The target is a PTS EIIA type-2 domain-containing protein from Desulfobotulus.

Target sequence: MKRISLQETAASLDLPVHTLERWIRQGRIPVVLMDNFCVFRQETLARWARQHNISFRIREKDGVCEGLFCSEGLGAALQRGSVMHHLQCEGKEDLLRQMVRGVPLLPQAMEGILLERLLEREAMVSTGVGRGIALPHPRVPLDNFPEKSCIITAFPQDPMDYGAIDGHRVFVFFLLLARDVKTHLHLLSRLSHCLRDEEVYGLLMEKPEKNTLLEMLVAKEKVFAGKQVNRP

Starting nanobody (VHH) sequence, numbered sequentially along the chain: QVQLQESGGGLVQAGGSLRLSCAASGSISSINIMGWYRQAPGKQRELVAHSARRGITYYADSVKGRFTISRDNAKNTVYLQMNSLKPEDTAVYYCNAIRFGADSTIYDYWGQGTQVTVSS

Predicted structure:
Amino acid sequence: MKRISLQETAASLDLPVHTLERWIRQGRIPVVLMDNFCVFRQETLARWARQHNISFRIREKDGVCEGLFCSEGLGAALQRGSVMHHLQCEGKEDLLRQMVRGVPLLPQAMEGILLERLLEREAMVSTGVGRGIALPHPRVPLDNFPEKSCIITAFPQDPMDYGAIDGHRVFVFFLLLARDVKTHLHLLSRLSHCLRDEEVYGLLMEKPEKNTLLEMLVAKEKVFAGKQVNRP
Amino acid sequence: QVQLQESGGGLVQAGGSLRLSCAASGSISSINIMGWYRQAPGKQRELVAHSARRGITYYADSVKGRFTISRDNAKNTVYLQMNSLKPEDTAVYYCNAIRFGADSTIYDYWGQGTQVTVSS
Repeated sequence: MKRISLQETAASLDLPVHTLERWIRQGRIPVVLMDNFCVFRQETLARWARQHNISFRIREKDGVCEGLFCSEGLGAALQRGSVMHHLQCEGKEDLLRQMVRGVPLLPQAMEGILLERLLEREAMVSTGVGRGIALPHPRVPLDNFPEKSCIITAFPQDPMDYGAIDGHRVFVFFLLLARDVKTHLHLLSRLSHCLRDEEVYGLLMEKPEKNTLLEMLVAKEKVFAGKQVNRP
Repeated sequence: QVQLQESGGGLVQAGGSLRLSCAASGSISSINIMGWYRQAPGKQRELVAHSARRGITYYADSVKGRFTISRDNAKNTVYLQMNSLKPEDTAVYYCNAIRFGADSTIYDYWGQGTQVTVSS
């Protein structure tokens, strides 16, 4: 049974990707939602499309890959965000509150809402994924924010107890604020792959400035992509 | 806005050396990452090496120890010194540049390519 990506699904349905993302949020399309990814099964989609009189055409790879450099790719999301250093934090709530204040263009009225959603997500199971790294994010994207996804990076003054799966204290936090579910899963996948790289990990331990971090992650993302669009 | 011009390609015998250069011109602020890709006939374009302004470098496993990337940030120019060349290194080599725009856009520029041919 063949699985196809969110982007392949959008192309096969002749939909803009943001329209498919909206259909997923509305529960209108057969998809298996997981905490950090969507699963589309080709045969299930074909049956569903036929039942709903929707055009569905399997497409070969079109050679279009703009994830790294598109407005919703890892590099752009990191650049839209901020990098915060030397945070003096009194626990999980205080850490998240300070990170929320670092979110660009967040209306003041929404700070409490975002913080509440982050705390609700953390209460389910810690986003401390091990090796001193945490990836706070709301369970579902907020309504009407952000217009464009961003990633806020924080280095607390001292490593913190955060309930991480491996029991280690957390020294770096990446707050992921995706505009939609598909983008969240994409950013999480690309960031997580970069974070497994030992050079990236070593740089993070030095608490780098924004442009140094961005250069490393974009450089590694290019290596992670592995596949380049054939271009002259 | 930014144009990349490669030079230094050509024909060389196996075991020989070539030095590629790529200069960025146009309405230029700093270029964050510069590097080289290559594409052999019938193959996908692959990353060979890149160098970030702040010192980070990468080399593909197939070229480590034989190729050296360097850059002149003042001239927005990157160089690839290619030693101990093998027939497998035959490809069109493309310069690539990444610039972080003030508008949060990541700009991706490509040169037209320069042919490197390594004869056995």

All structures and changes in binding described here are computational predictions, not laboratory measurements.

## Variant 1: Phe100Met

Substituting Phe100Met in the binder's CDR3 makes predicted binding much weaker than in the starting design. Phe100 lies against Leu214, Glu215 and Val218 on a target helix, whereas with methionine the model cannot place the binder reliably. Both side chains are hydrophobic, so the result suggests that this patch needs the broad, rigid face of a ring, which a flexible chain does not supply.

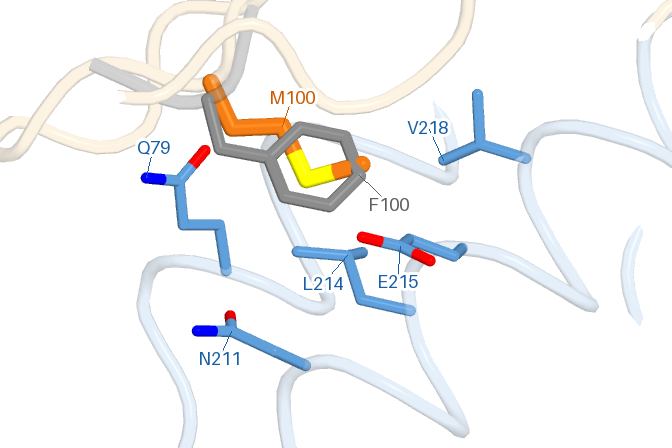
Phe100Met overlaid on the earlier pose, with the old side chain in gray, the new one in orange and target residues, including Leu214, Glu215 and Val218, in blue. Dashes in these pictures mark polar contacts in a single prediction; some don't hold up in repeat predictions, and the text doesn't count them.

## Variant 2: Arg54Leu

With Arg54Leu in CDR2, computed binding goes down sharply. The arginine contacts target Asn211, Thr212 and Glu215, forming both a salt bridge and a backbone hydrogen bond with the glutamate. Leucine keeps the backbone bond but loses the salt bridge and the contact with Asn211. The binder shifts and its Arg53 pairs with Glu215 instead, without making up the loss. A nonpolar side chain is probably a poor neighbour for this carboxylate.

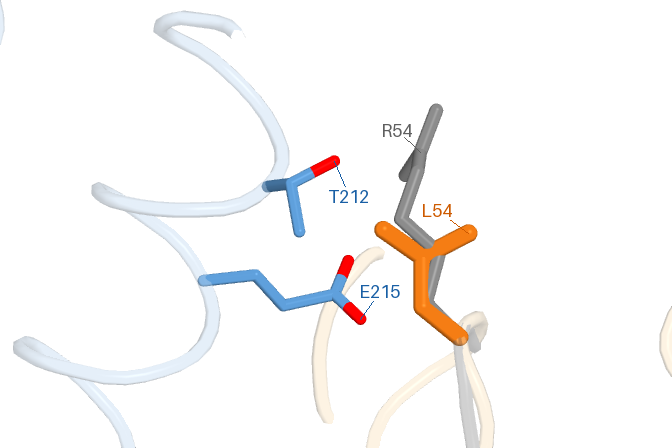
Arg54Leu in the variant's pose, beside target Thr212 and Glu215.

## Variant 3: Ile33Thr, Ile56Leu, Phe100Arg

Combining Ile33Thr, Ile56Leu and Phe100Arg, one in each CDR, leaves the nanobody far less likely to bind, by the model. In the running best, still the starting design, Ile33 covers target Val218 and Ala219, and Ile56 meets target Met216. The variant has no dependable predicted complex. Placing a hydroxyl at position 33 and a charge at position 100 against largely nonpolar surface is a plausible cause, although the three effects cannot be separated.

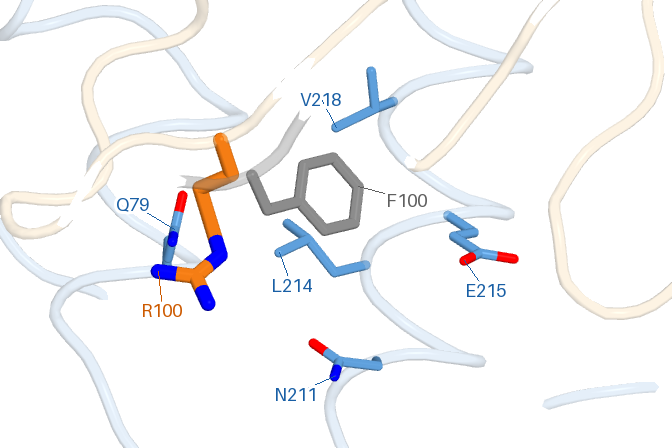
Phe100Arg superimposed on the earlier pose, near target Leu214, Glu215 and Val218.

## Variant 4: Ile98Ser, Gly101Phe, Ser104Ile

Predicted binding is greatly reduced by the CDR3 substitutions Ile98Ser, Gly101Phe and Ser104Ile. Beforehand, Ile98 touches target Phe69, the Gly101 backbone hydrogen-bonds to target Gln79, and Ser104 rests on target Arg80. Afterwards, the binder's position is too uncertain to assign contacts. Lost hydrophobic surface at position 98 or added bulk at the other two sites could each contribute.

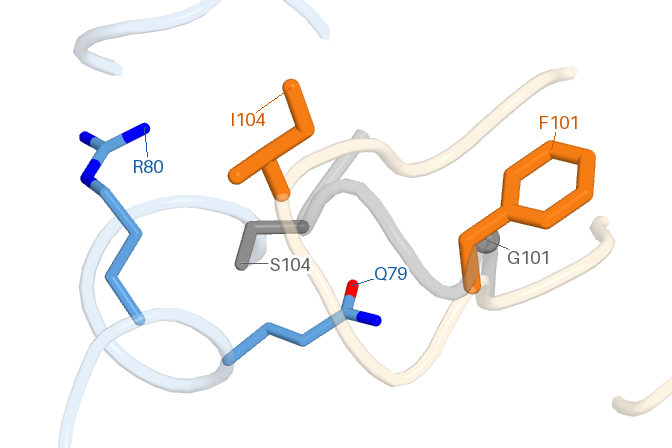
Ser104Ile and Gly101Phe on the earlier pose, with target Gln79 and Arg80.

## Variant 5: Ile106Ser

Computed binding goes down steeply with Ile106Ser in CDR3. Isoleucine sits against the target's loop residue Phe69 and helical Gly75, and the model finds no convincing arrangement once serine replaces it. A short, polar side chain presumably leaves this nonpolar surface uncovered.

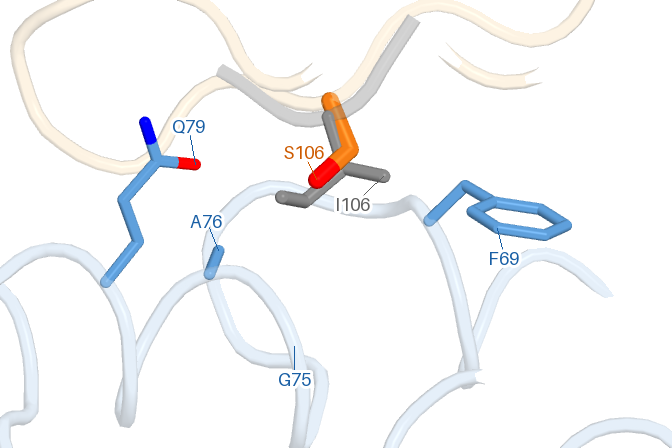
Ile106Ser on the earlier pose, with target Phe69, Gly75, Ala76 and Gln79.

## Variant 6: Ile106Phe

At the same position, Ile106Phe gives weaker predicted binding. The ring retains target Phe69 and Gly75 and also reaches Ala76, Gln79 and Val218. As the binder moves, its Arg54 gains a hydrogen bond to target Thr212 and its Ile98 meets target Lys222. These added contacts do not explain the decline. Phenylalanine costs less than serine, which suggests that hydrophobicity matters here but that the shape of isoleucine fits better.

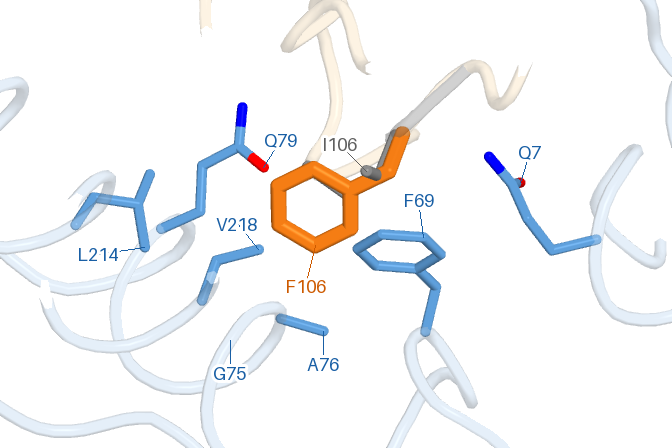
Ile106Phe in the variant's pose, among target Phe69, Gly75, Ala76, Gln79 and Val218.

## Variant 7: Asn32Val, Ile56Ser, Phe100Thr

Together, Asn32Val in CDR1, Ile56Ser in CDR2 and Phe100Thr in CDR3 make predicted binding much weaker. No reliable complex emerges. Valine cannot reproduce the hydrogen bond from Asn32 to target Glu215, serine offers little surface to target Met216, and threonine lacks the ring that covers target Leu214 and Val218. Given variant 1, losing Phe100 might suffice, but its share is not isolated here.

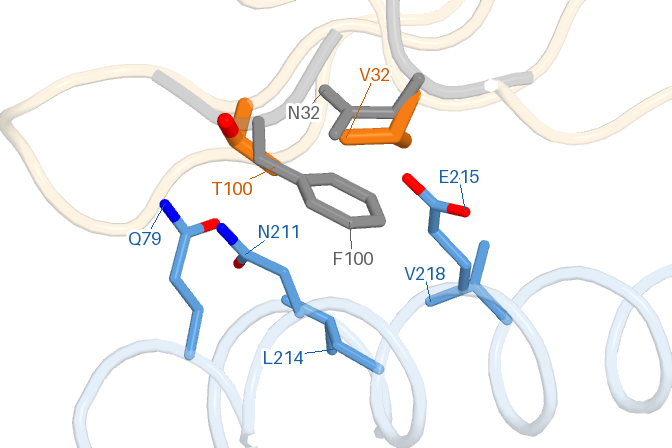
Phe100Thr and Asn32Val on the earlier pose, near target Leu214, Glu215 and Val218.

## Variant 8: Arg54Gln

The CDR2 substitution Arg54Gln makes the nanobody less likely to bind, by the model. Like leucine, glutamine keeps the contacts with target Thr212 and Glu215, including the backbone hydrogen bond, and gives up Asn211 and the salt bridge. Elsewhere, binder Ile98 reaches target Lys222. The penalty is smaller than for leucine, perhaps because an amide is better tolerated beside Glu215, even though neither side chain bonds to it.

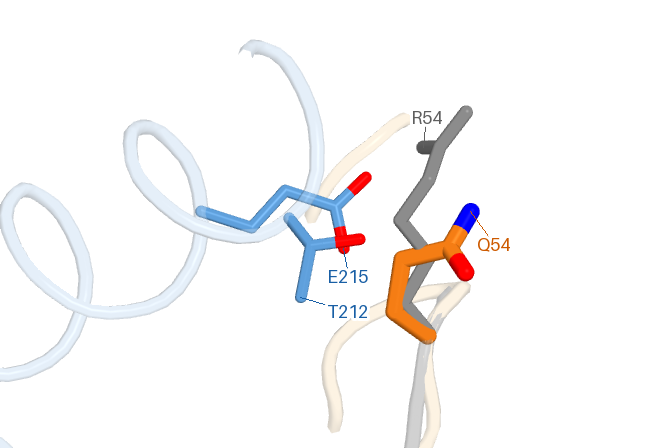
Arg54Gln in the variant's pose, next to target Thr212 and Glu215.

## Variant 9: Gly101Glu

With Gly101Glu in CDR3, predicted binding is severely reduced. Glycine approaches target Gln79 closely enough for a backbone hydrogen bond, whereas the glutamate variant cannot be positioned with any certainty. The loop may need glycine's conformational freedom or lack room for a large side chain. Either reading also fits variant 4, which has phenylalanine here.

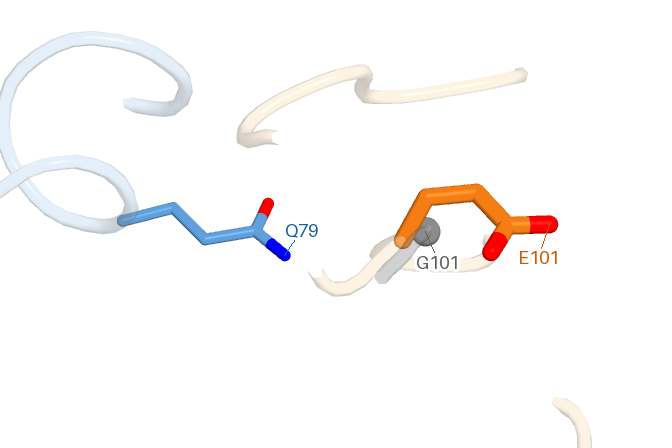
Gly101Glu overlaid on the earlier pose, beside target Gln79.

## Variant 10: Asn32Ala, Ala52Gly, Ile106Val

Shortening a side chain in each CDR through Asn32Ala, Ala52Gly and Ile106Val sends computed binding far down. Binder Asn32 and Ala52 both contact target Glu215, while Ile106 lies on target Phe69 and Gly75. The variant yields no trustworthy structure of the complex. Removing a hydrogen bond while trimming two close contacts may loosen the fit, but no single substitution can be blamed.

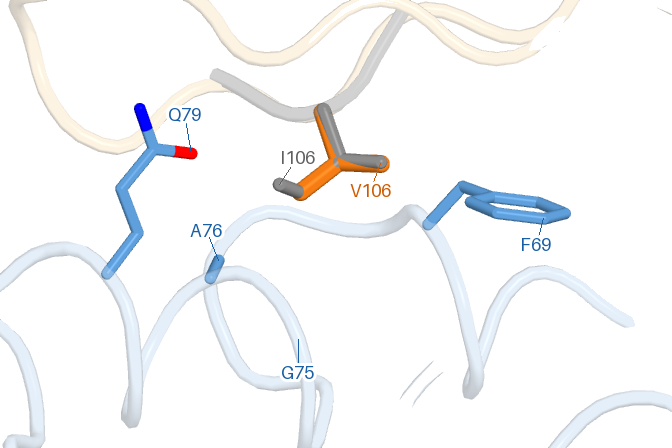
Ile106Val on the earlier pose, with target Phe69, Gly75, Ala76 and Gln79.

## Variant 11: Ile98Val

With Ile98Val in CDR3, predicted binding is stronger. Valine preserves the contact with target Phe69 and adds one with Lys222, while binder Arg53 gains a backbone hydrogen bond to target Glu215. A slightly smaller residue that remains branched and hydrophobic may let the binder settle more closely. Reaching Lys222 is unlikely to be the whole explanation, since isoleucine does so in variants 6 and 8. This variant replaces the starting design as the running best.

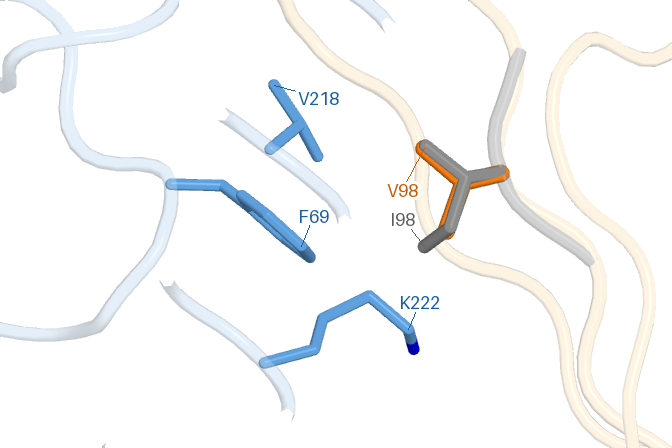
Ile98Val in the variant's pose, with target Phe69, Val218 and Lys222.

## Variant 12: Ala52Phe, Arg54Ser, Thr105Arg

Adding Ala52Phe and Arg54Ser in CDR2 and Thr105Arg in CDR3 reduces predicted binding relative to the Ile98Val design. Phe52 extends beyond target Glu215 to Met216 and Ala219, Ser54 offers Glu215 a hydrogen bond in place of the salt bridge, and Arg105 only grazes target Gln79.

The binder shifts and makes some new contacts, but its Asn32 loses the hydrogen bond to Glu215. At target Lys222, binder Tyr37 trades a hydrogen bond for simple packing and His50 loses contact. The new ring may be displacing these neighbours, though this variant alone cannot show it. None of the substitutions is retained.

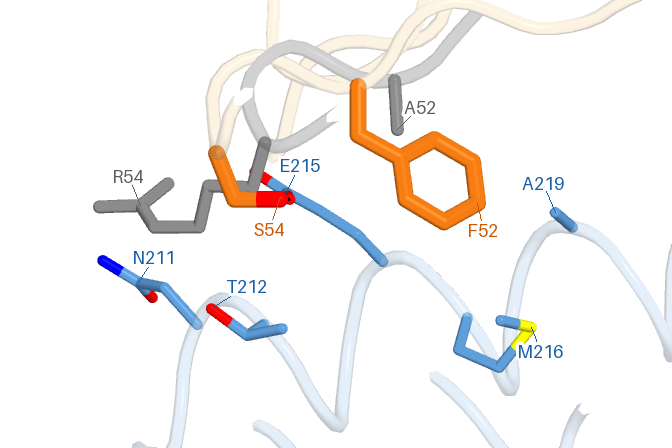
Arg54Ser and Ala52Phe with target Asn211, Thr212, Glu215, Met216 and Ala219.

## Variant 13: Arg54Ser, Ser104His, Thr105Arg

When Arg54Ser, Ser104His and Thr105Arg are added to the Ile98Val design, computed binding goes up. Ser54 keeps the contact with target Thr212 and hydrogen-bonds to Glu215 through both backbone and side chain. His104 stays against target Arg80 and adds a hydrogen bond to the backbone of Gln79. Arg105, replacing a peripheral threonine, lies near target Lys148, a pairing of positive charges that would not be expected to help. With a shift in pose, binder Leu47 takes over from Val98 at target Lys222, and binder Arg53 loses its backbone bond to Glu215.

The new hydrogen bonds are plausible sources of the gain, although no substitution is isolated. The salt bridge at position 54 is dispensable in this setting, perhaps because serine, unlike leucine or glutamine, still engages Glu215 with a side-chain bond. All three substitutions pass into the running best.

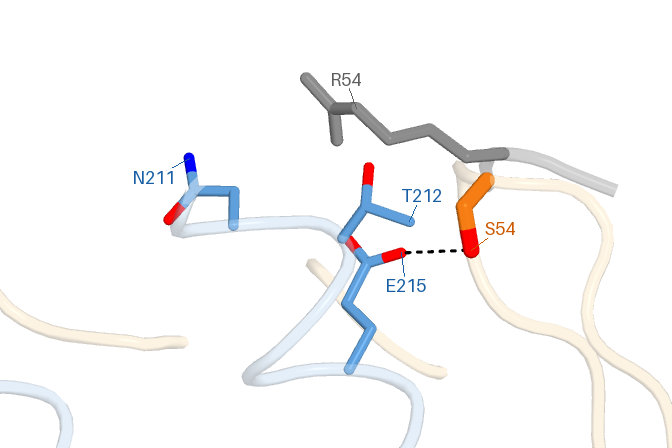
Arg54Ser with target Asn211, Thr212 and Glu215.

## Variant 14: Arg53Leu

Predicted binding is essentially unchanged by Arg53Leu in CDR2. Although the pose moves, both arginine and leucine make only marginal contact with target Glu215, so this side chain appears to contribute little. The running best keeps Arg53.

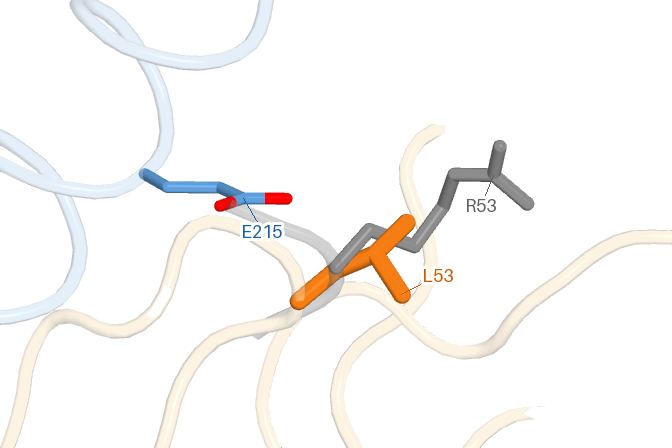
Arg53Leu near target Glu215.

## Variant 15: His50Tyr, Ile56Arg, Ile106Leu

A variant carrying His50Tyr and Ile56Arg in CDR2 and Ile106Leu in CDR3 is far less likely to bind, by the model. The nanobody adopts a different pose. Tyr50 keeps target Ala219 but exchanges Lys222 for Glu215 and Met216. Arg56 leaves those last two residues for target Thr212 and a salt bridge with Glu206, and Leu106 loses target Phe69 while touching Gly75, Ala76 and Gln79. The new salt bridge apparently does not offset the disrupted packing, though the individual effects are unresolved. The running best stands.

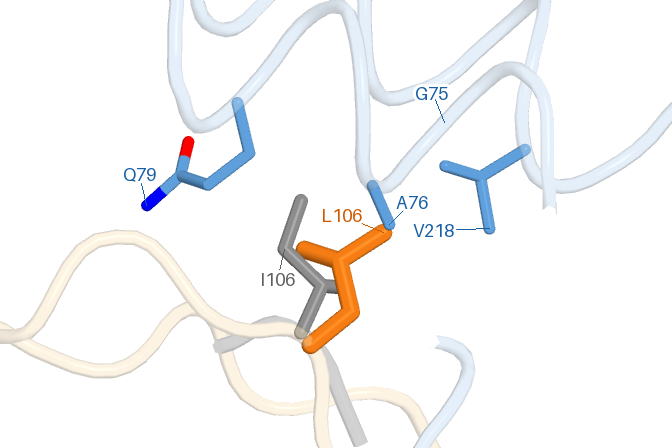
Ile106Leu in the variant's pose, with target Gly75, Ala76, Gln79 and Val218.

## Variant 16: Ala52Phe

Introduced alone into the running best, Ala52Phe makes predicted binding much weaker. As in variant 12, the ring spreads from target Glu215 onto Met216 and Ala219, and the binder shifts. Binder Tyr37 and Tyr58 gain contacts, but Asn32 again loses its hydrogen bond to Glu215, and Leu47 and His50 part from target Lys222. The recurring pattern suggests that bulk at position 52 pushes neighbouring residues out of place. The substitution is not kept.

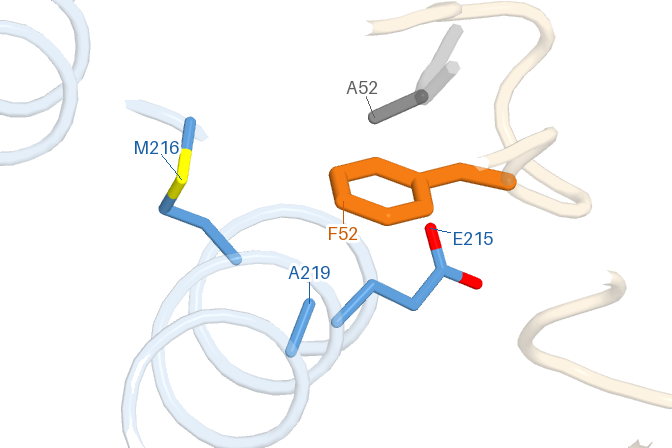
Ala52Phe with target Glu215, Met216 and Ala219.

## The final design and the target's preferences

The best design overall is variant 13, which carries Arg54Ser, Ile98Val, Ser104His and Thr105Arg. Its interface is confidently modelled, and its predicted binding is much stronger than that of the starting nanobody.

Final sequence: QVQLQESGGGLVQAGGSLRLSCAASGSISSINIMGWYRQAPGKQRELVAHSARSGITYYADSVKGRFTISRDNAKNTVYLQMNSLKPEDTAVYYCNAVRFGADHRIYDYWGQGTQVTVSS

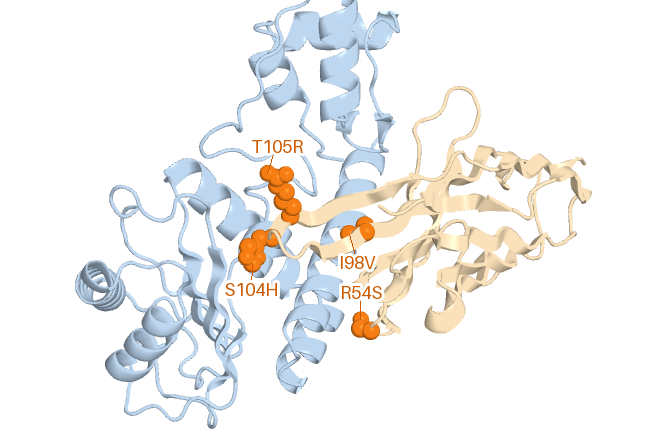
The final complex, with the target in pale blue, the binder in pale orange and the side chains that differ from the start as orange spheres.

The predictions favor closely fitted hydrophobic side chains on two target patches. On the helix spanning Leu214 to Val223, the binder supplies an aromatic Phe100, accompanied by Ile33, Leu47, His50, Ile56 and Tyr58, although only Phe100 is tested alone. At target Phe69, they favor the branched aliphatic pair Val98 and Ile106.

Around these patches, the favored design uses hydrogen bonds: binder Asn32 and Ser54 to target Glu215, binder Asn96 to target Lys222, and binder Gly101 and His104 to target Gln79. Binder positions 52 and 101 appear to need small residues, whereas position 53 accepts either arginine or leucine.

The predictions argue against losing the ring at position 100, placing serine or phenylalanine at 106, adding bulk at 52 or 101, and giving 54 a side chain that does not bond to Glu215. Larger residues that touch more of the target do not improve computed binding at positions 52 and 106, so preserving the fit appears to matter more than enlarging the contact.